# A minibinder against nucleoside 2-deoxyribosyltransferase

The target was nucleoside 2-deoxyribosyltransferase from Verrucomicrobiota.

Target sequence: MKYYIASKLENHAAHNRLRDSLTAIGHTITYDWTHHGAVYRHGLERIREVAKLETLGVLNADVVIVLWPGGRGTHTELGMALGAGKPVIFISDDERHHQATTETCAFYHHPLVTRGRTVAEVPALLDRLNTTDHESPRHGGDSN

Starting binder: GVEELARMTEAELYDLSDRLERQAREIDRRGDDSPEARRRYEAILDQGYDVMDELAEQEEAAR

Predicted complex (target, then binder):
Amino acid sequence: MKYYIASKLENHAAHNRLRDSLTAIGHTITYDWTHHGAVYRHGLERIREVAKLETLGVLNADVVIVLWPGGRGTHTELGMALGAGKPVIFISDDERHHQATTETCAFYHHPLVTRGRTVAEVPALLDRLNTTDHESPRHGGDSN
Amino acid sequence: GVEELARMTEAELYDLSDRLERQAREIDRRGDDSPEARRRYEAILDQGYDVMDELAEQEEAAR
Repeated sequence: MKYYIASKLENHAAHNRLRDSLTAIGHTITYDWTHHGAVYRHGLERIREVAKLETLGVLNADVVIVLWPGGRGTHTELGMALGAGKPVIFISDDERHHQATTETCAFYHHPLVTRGRTVAEVPALLDRLNTTDHESPRHGGDSN
Repeated sequence: GVEELARMTEAELYDLSDRLERQAREIDRRGDDSPEARRRYEAILDQGYDVMDELAEQEEAAR
């Protein structure tokens, strides 16, 4: 599958470990933001360029993987994925995100979102999306 | 410094990155908006960016 990982820049170690695991089993990252460095060090022209690249990364993905912690950019990318009808895997070790608490967000509970607690769950969750992502049976054999 | 990061192994860089991420998360969790907390948070992020860049450079060199 083609995938994009959305997270805070300071969570790049988790991003890289997940990327390496998924690459080793045949998945393809759409855009790796860890190779562009901190955009805020390089001015607005660079920020605009990265915005285009990350947007395409999300839109070209078959699945978007959200790794908590996330900030404004991460939530924007979650919204793009849901708006484009893409499955999302949401990983957070904070139980408050999985429950009806003030720390959760409605979009973590969207029907396209599969929630998990650890990065180690992601390969198995991707496998389930691949095996259950068959087209729903249509009303074939219309009796009318 | 950057020279010190270039002497670190990949495993050491990942361990340092994990430690920096935990420190940043703890400051966020506390919600402390004091100038001292902001400066510390920014310093942690700056170190994390340098670690990320060094890891990316090591990956490019290995290709």

All structures and binding outcomes described here are computational predictions, and none comes from an assay.

## The middle of helix 3

The first mutant carried G48E/M52L, and the predicted change in binding was a large decrease from the template, the best design so far and at this point the starting binder. In the template, the binder's M52 lay against the target's L9, H12, T34 and G37, while G48 only grazed the target's H12. The mutant could not be placed with confidence, so its contacts are unknown. Branched leucine may have fitted poorly where flexible methionine had reached, or the glutamate may have been repelled by the target's nearby E10.

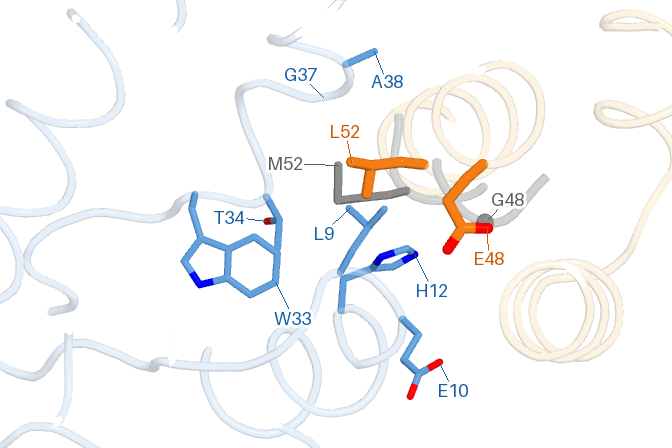
The M52L and G48E edits near the target's L9, E10, H12 and T34, with old side chains in gray, new ones in orange and target residues in blue. Only one of the repeated predictions is pictured each time, with dashes for its possible hydrogen bonds; only those that persist from model to model count as bonds in the text.

The Y49F/D53E mutant, set against the template, was predicted to be a weaker binder. The binder's Y49 had rested on the target's L9, A38 and R41. Phenylalanine, which lacks the hydroxyl, kept L9 and A38 but lost R41. At binder position 53, aspartate had only brushed the target's G37 and R41, whereas the longer glutamate met G37, hydrogen-bonded to the backbone of A38 and formed a salt bridge with R41. These additions did not yield a net gain, perhaps because polar groups must shed water to pair.

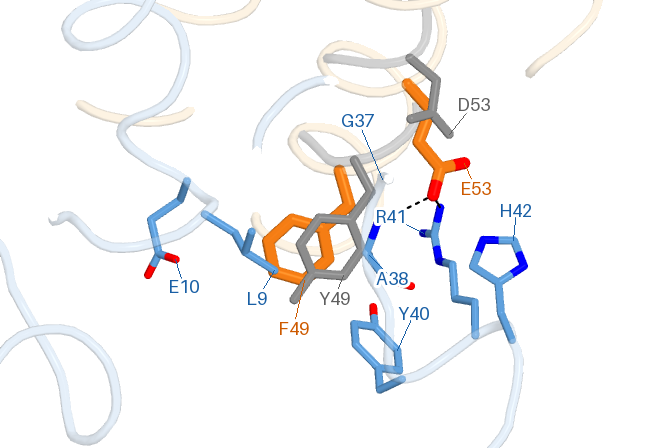
The Y49F and D53E edits beside the target's L9, G37, A38 and R41.

Predicted engagement of the target by the D18Y/Y49D mutant waned sharply, and no reliable pose emerged. On helix 2, the tyrosine removed the charge with which D18 had paired with the target's R17. On helix 3, a short, charged aspartate replaced the ring that had covered the target's L9 and A38. Aspartate suits such nonpolar surface poorly, although either edit could have caused the decline.

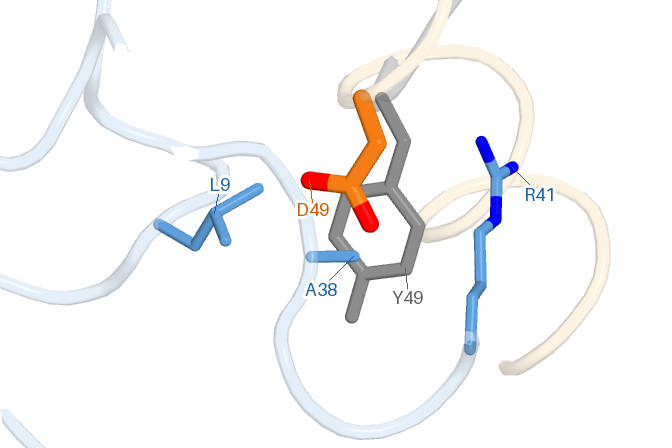
The Y49D edit, laid onto the template's pose, with the target's L9, A38 and R41.

With Y49M/L55I, the binder appeared in the model to bind the target more tightly. M49 kept the tyrosine's contacts with the target's L9, A38 and R41, and I55, like the leucine before it, lay only at the margin of the target's H12 and N16. Elsewhere, the binder's Y14 gained a hydrogen bond to the target's N16. A pliable, nonpolar methionine may have let the helices settle more favorably, but its effect was not separated from that of isoleucine. Both edits entered the template.

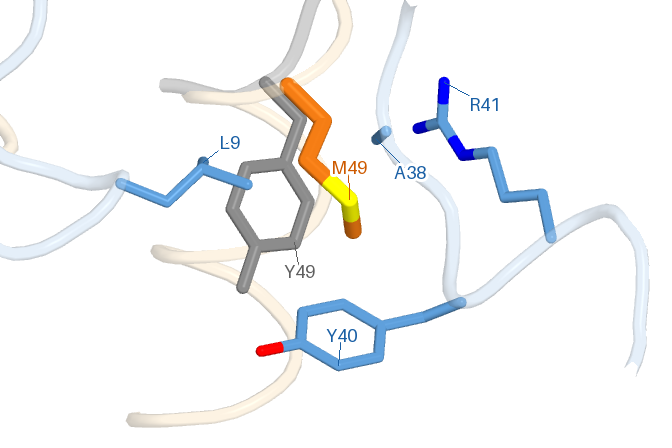
The Y49M edit among the target's L9, A38, Y40 and R41.

For G48L/V51N, the computed change in binding was an increase. Where glycine had scarcely reached the target's H12, the binder's L48 now lay against both H12 and E10. N51 remained as peripheral to H12 as valine had been. The binder's own E10 also came near the like charge of the target's D20. Leucine plausibly filled vacant space, and it favors a helix more than glycine does, though it was not tested alone. Both edits were carried forward.

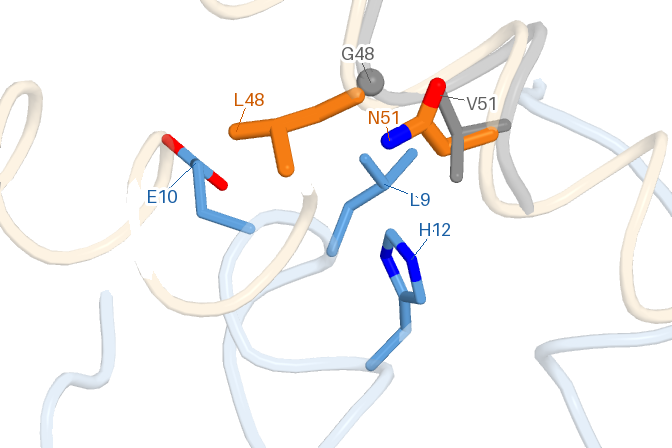
The G48L and V51N edits next to the target's L9, E10 and H12.

## Charged and polar positions

The D18L/E59D mutant was predicted to be a much weaker binder than the template, which was retained. L18 touched the target's A13 but gave up the salt bridge with R17, and the binder's Y14 lost its contact with R17 too. The binder's E59 had formed a salt bridge with the target's R19 and had both touched and hydrogen-bonded to H35, while lying near the like charge of D20. Aspartate, one methylene shorter, kept only R19. The loss of R17 and H35 contacts probably outweighed any relief from repulsion by D20.

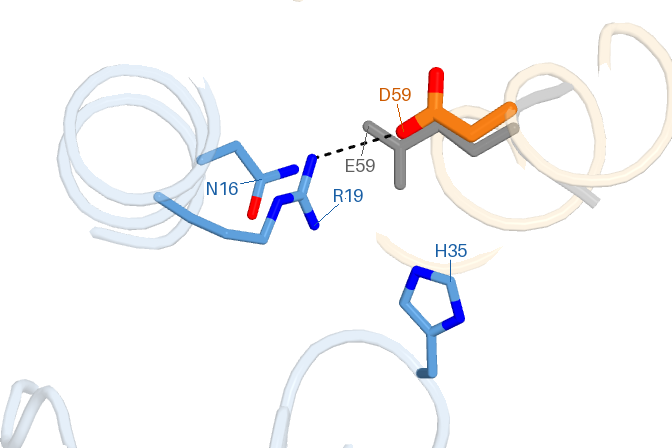
The E59D edit with the target's N16, R19 and H35.

Modelled engagement by the D28E/M49Y mutant weakened. E28 preserved the binder's salt bridge with the target's K8 but brought its charge close to the target's E10. The restored Y49 touched the target's L9 and R41 without the A38 contact that methionine had made. In addition, the binder's Y41 lost its hydrogen bond to the target's E10, and the binder's E59 approached the target's acidic D32. Charge repulsion and a poorer fit at position 49 were both possible causes.

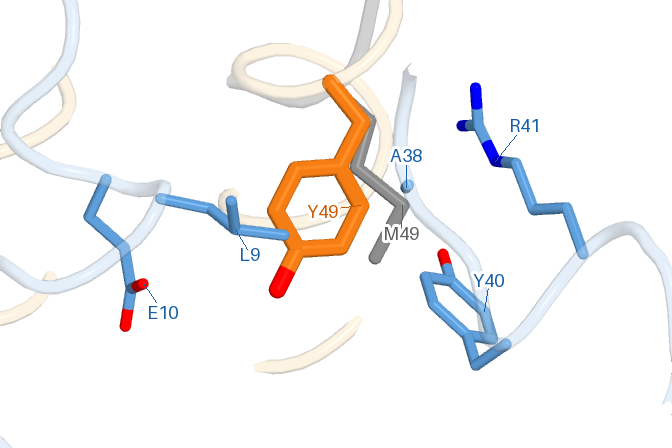
The M49Y edit near the target's L9, E10, A38 and R41.

With D33R/R38E, the binder was expected to bind about as tightly as before. Binder position 33 lay in a loop and position 38 in helix 3, and neither made a lasting contact with the target before or after. Opposite charge reversals away from the interface left the net charge unchanged, which was consistent with the outcome. The edits were not kept.

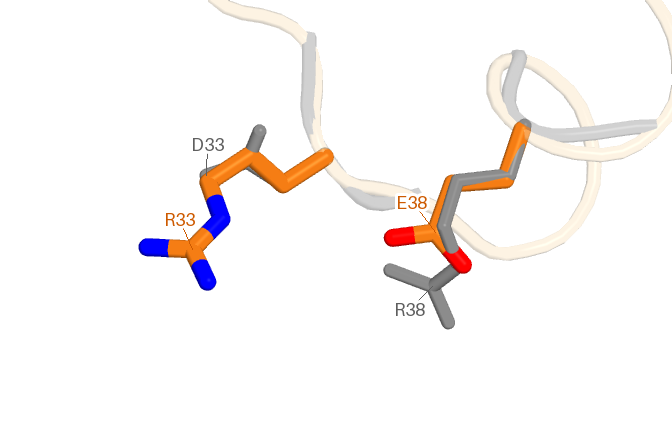
The D33R and R38E edits, with no target residue close enough to be drawn.

The predicted effect of R25S/E59S was a large decrease in binding. The binder's R25 had formed a salt bridge with the target's D93, and E59 had engaged the target's R19 and H35. Neither serine held any persistent contact. The binder's E60 also lost its hydrogen bond to H35, and M52 drew away from the target's W33. Serine was evidently too short to stand in for either residue, and the wider losses suggested that the end of helix 3 had loosened.

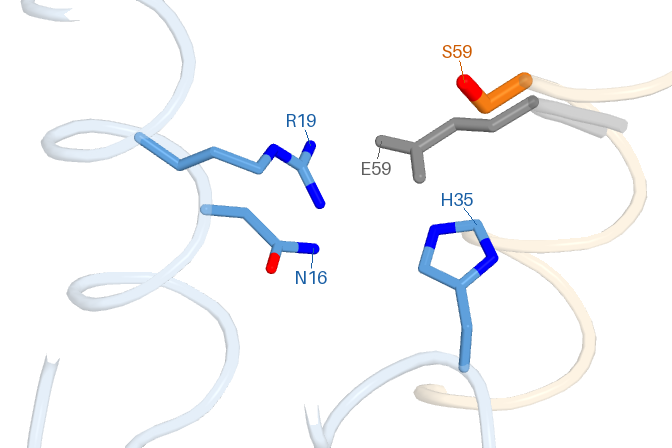
The E59S edit with the target's N16, R19 and H35.

The S17M/R25E mutant was computed to be a far weaker binder, with no dependable placement on the target. The binder's small S17 had sat against the target's H12 and hydrogen-bonded to it. Methionine removed that hydroxyl and added bulk, while the glutamate put a negative charge where arginine had paired with the target's D93. Crowding, repulsion or both could account for the result.

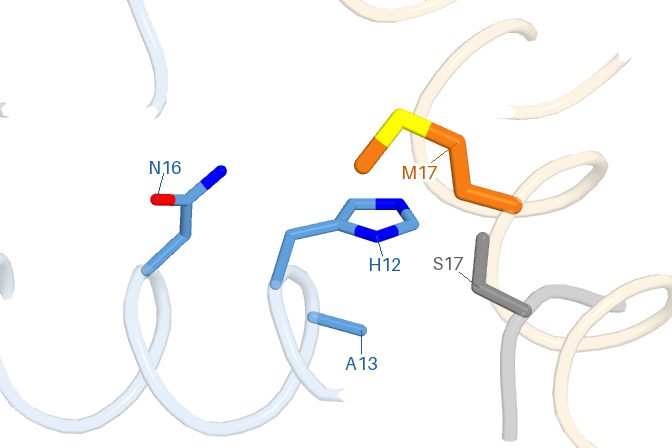
The S17M edit beside the target's H12, A13 and N16.

## The surfaces around the target's H35, P69 and E10

Predicted engagement by the M52E/A56L mutant fell steeply, and its pose was left uncertain. In the template, the binder's M52 nestled among the target's L9, H12, W33 and T34, and A56 lay against H35. Glutamate would have placed a charge in a partly nonpolar hollow, and leucine may have been too large for the space next to H35. Both mutants that replaced M52 fared badly, but each carried a second edit.

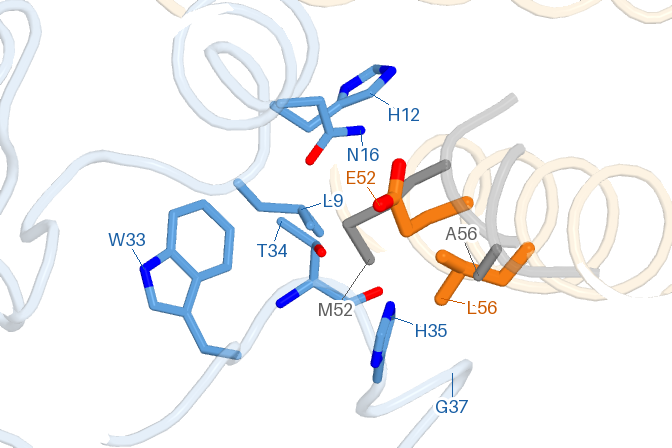
The M52E and A56L edits among the target's L9, H12, W33, T34 and H35.

With R25M/A56S, the modelled binder appeared to hold the target less tightly. M25 exchanged the salt bridge with the target's D93 for a nonpolar contact with P69. S56 kept alanine's contact with the target's H35 and added a hydrogen bond to the backbone of T34. That bond was not enough to rescue the pair, whose cost may have come from the missing charge at position 25 or from serine's lower helical tendency.

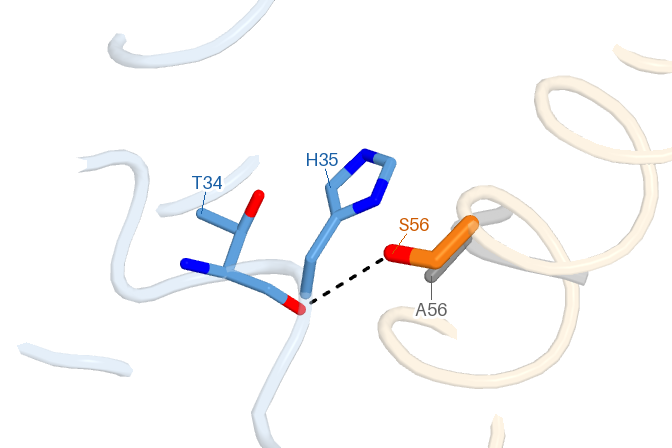
The A56S edit beside the target's T34 and H35.

For R25M/L45E, the computed change was a large decrease in binding. M25 again lay on the target's P69 instead of pairing with D93. The binder's L45 had rested against the target's E10, and E45 replaced that contact with a meeting of like charges. This mutant shared R25M with the previous one yet fared worse, which pointed to an acid at position 45 being more harmful than serine at 56.

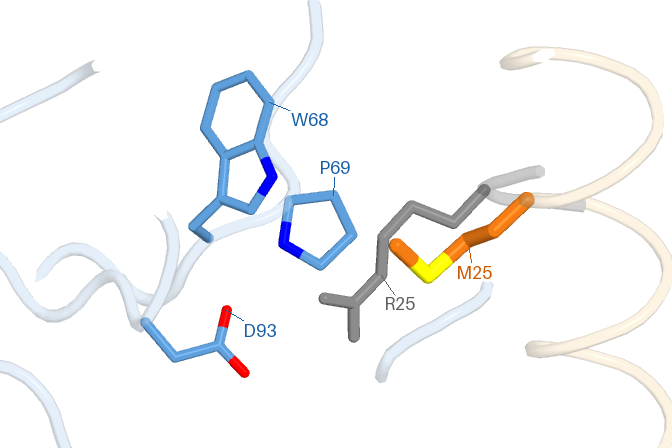
The R25M edit near the target's W68, P69 and D93.

## The flanks and the outer face

The D46Q/M49Y mutant was predicted to be a weaker binder than the template. The binder's D46 had made a salt bridge and a backbone hydrogen bond with the target's R41. Glutamine kept the backbone bond and hydrogen-bonded to the target's Y40 and R41, but could not pair charges. Y49 covered methionine's partners, L9, A38 and R41, and also reached Y40. Neutral hydrogen bonds may have been a poor trade for the salt bridge, although the tyrosine, present in an earlier weaker mutant too, may have contributed.

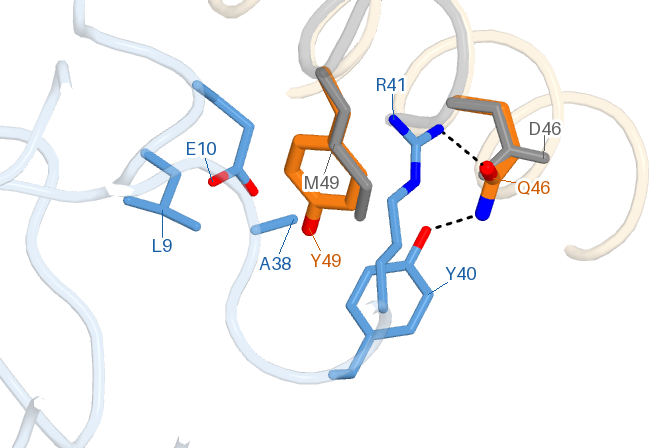
The M49Y and D46Q edits with the target's L9, A38, Y40 and R41.

Computed engagement by the Y14W/D18Y mutant dropped greatly, leaving no trustworthy pose. The binder's Y14 had lain against the target's N16 and R17 and hydrogen-bonded to N16, while D18 paired with R17. Two bulkier side chains a helical turn apart may have crowded this surface while removing the hydroxyl and the charge. Every mutant lacking D18 was predicted to be far weaker, which suggested a role for that salt bridge without isolating it.

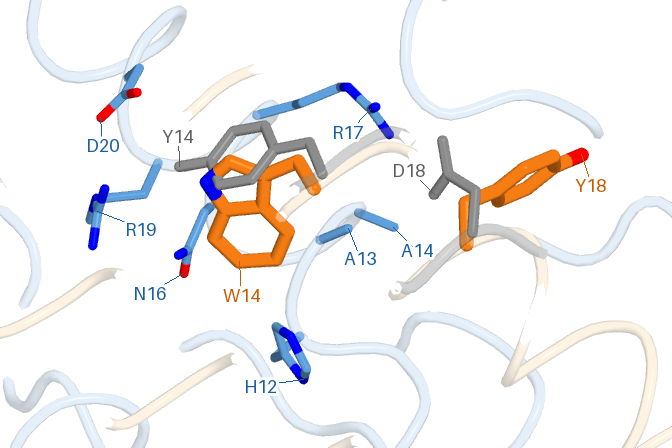
The Y14W and D18Y edits, laid onto the template's pose, near the target's A13, N16, R17 and D20.

With R30S/Q47R, the binder was predicted to bind more tightly, and both edits were kept. Neither binder position, 30 on helix 2 or 47 on helix 3, made a sustained contact with the target before or after. The binder's E10 no longer lay near the target's D20, but several weaker mutants had shown the same change. The contacts therefore did not explain the gain.

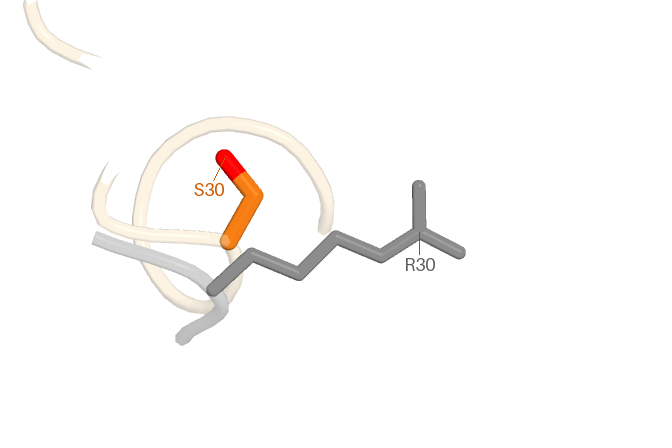
The R30S edit, with no target residue close enough to be drawn.

## The whole interface

The best design overall carried R30S/Q47R/G48L/Y49M/V51N/L55I. It was predicted to bind far better than the starting binder, with a confidently modelled interface.

Final binder: GVEELARMTEAELYDLSDRLERQAREIDRSGDDSPEARRRYEAILDRLMDNMDEIAEQEEAAR

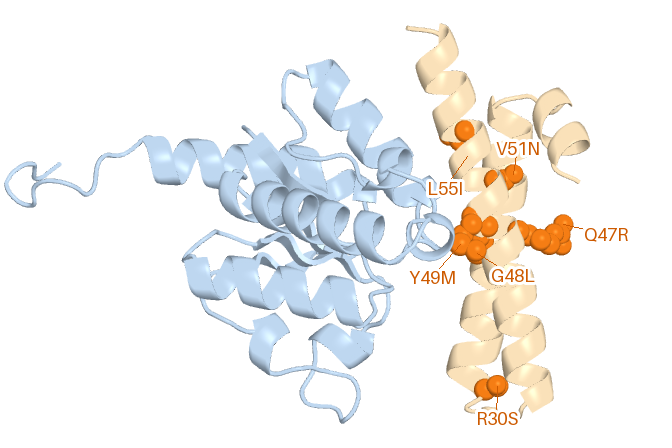
The final complex, with the target in pale blue, the binder in pale orange and side chains that differ from the start as orange spheres.

Because edits came in pairs, the preferences at single positions remained inferences. At the center, the predictions favored nonpolar side chains on the binder's helix 3: L45 and L48 against the target's E10, with L48 also meeting H12, flexible M49 over L9, A38 and R41, and M52 among L9, H12, W33 and T34. A small A56 suited the approach to the target's H35.

Around this core, they favored binder acids matched in reach to the target's bases: D18 for R17, D28 for K8, D46 and D50 for R41, and the longer E59 for both R19 and H35, which the binder's E60 also engaged. The binder's Y14, S17 and Y41 supplied hydrogen bonds to the target's N16, H12 and E10, respectively. Arginine fared best at binder position 25, although in the final model it lay on the target's P69 rather than pairing with D93, and the binder's R29 paired with the target's D94.

The predictions disfavored designs with acids at binder positions 25, 45, 48, 49 or 52, extra bulk at 14, 17 or 56, a shortened side chain at 59, or no negative charge at 18 or 46. Additional hydrogen bonds did not by themselves ensure stronger predicted binding, and the favored designs filled out the nonpolar center while preserving the acids around it.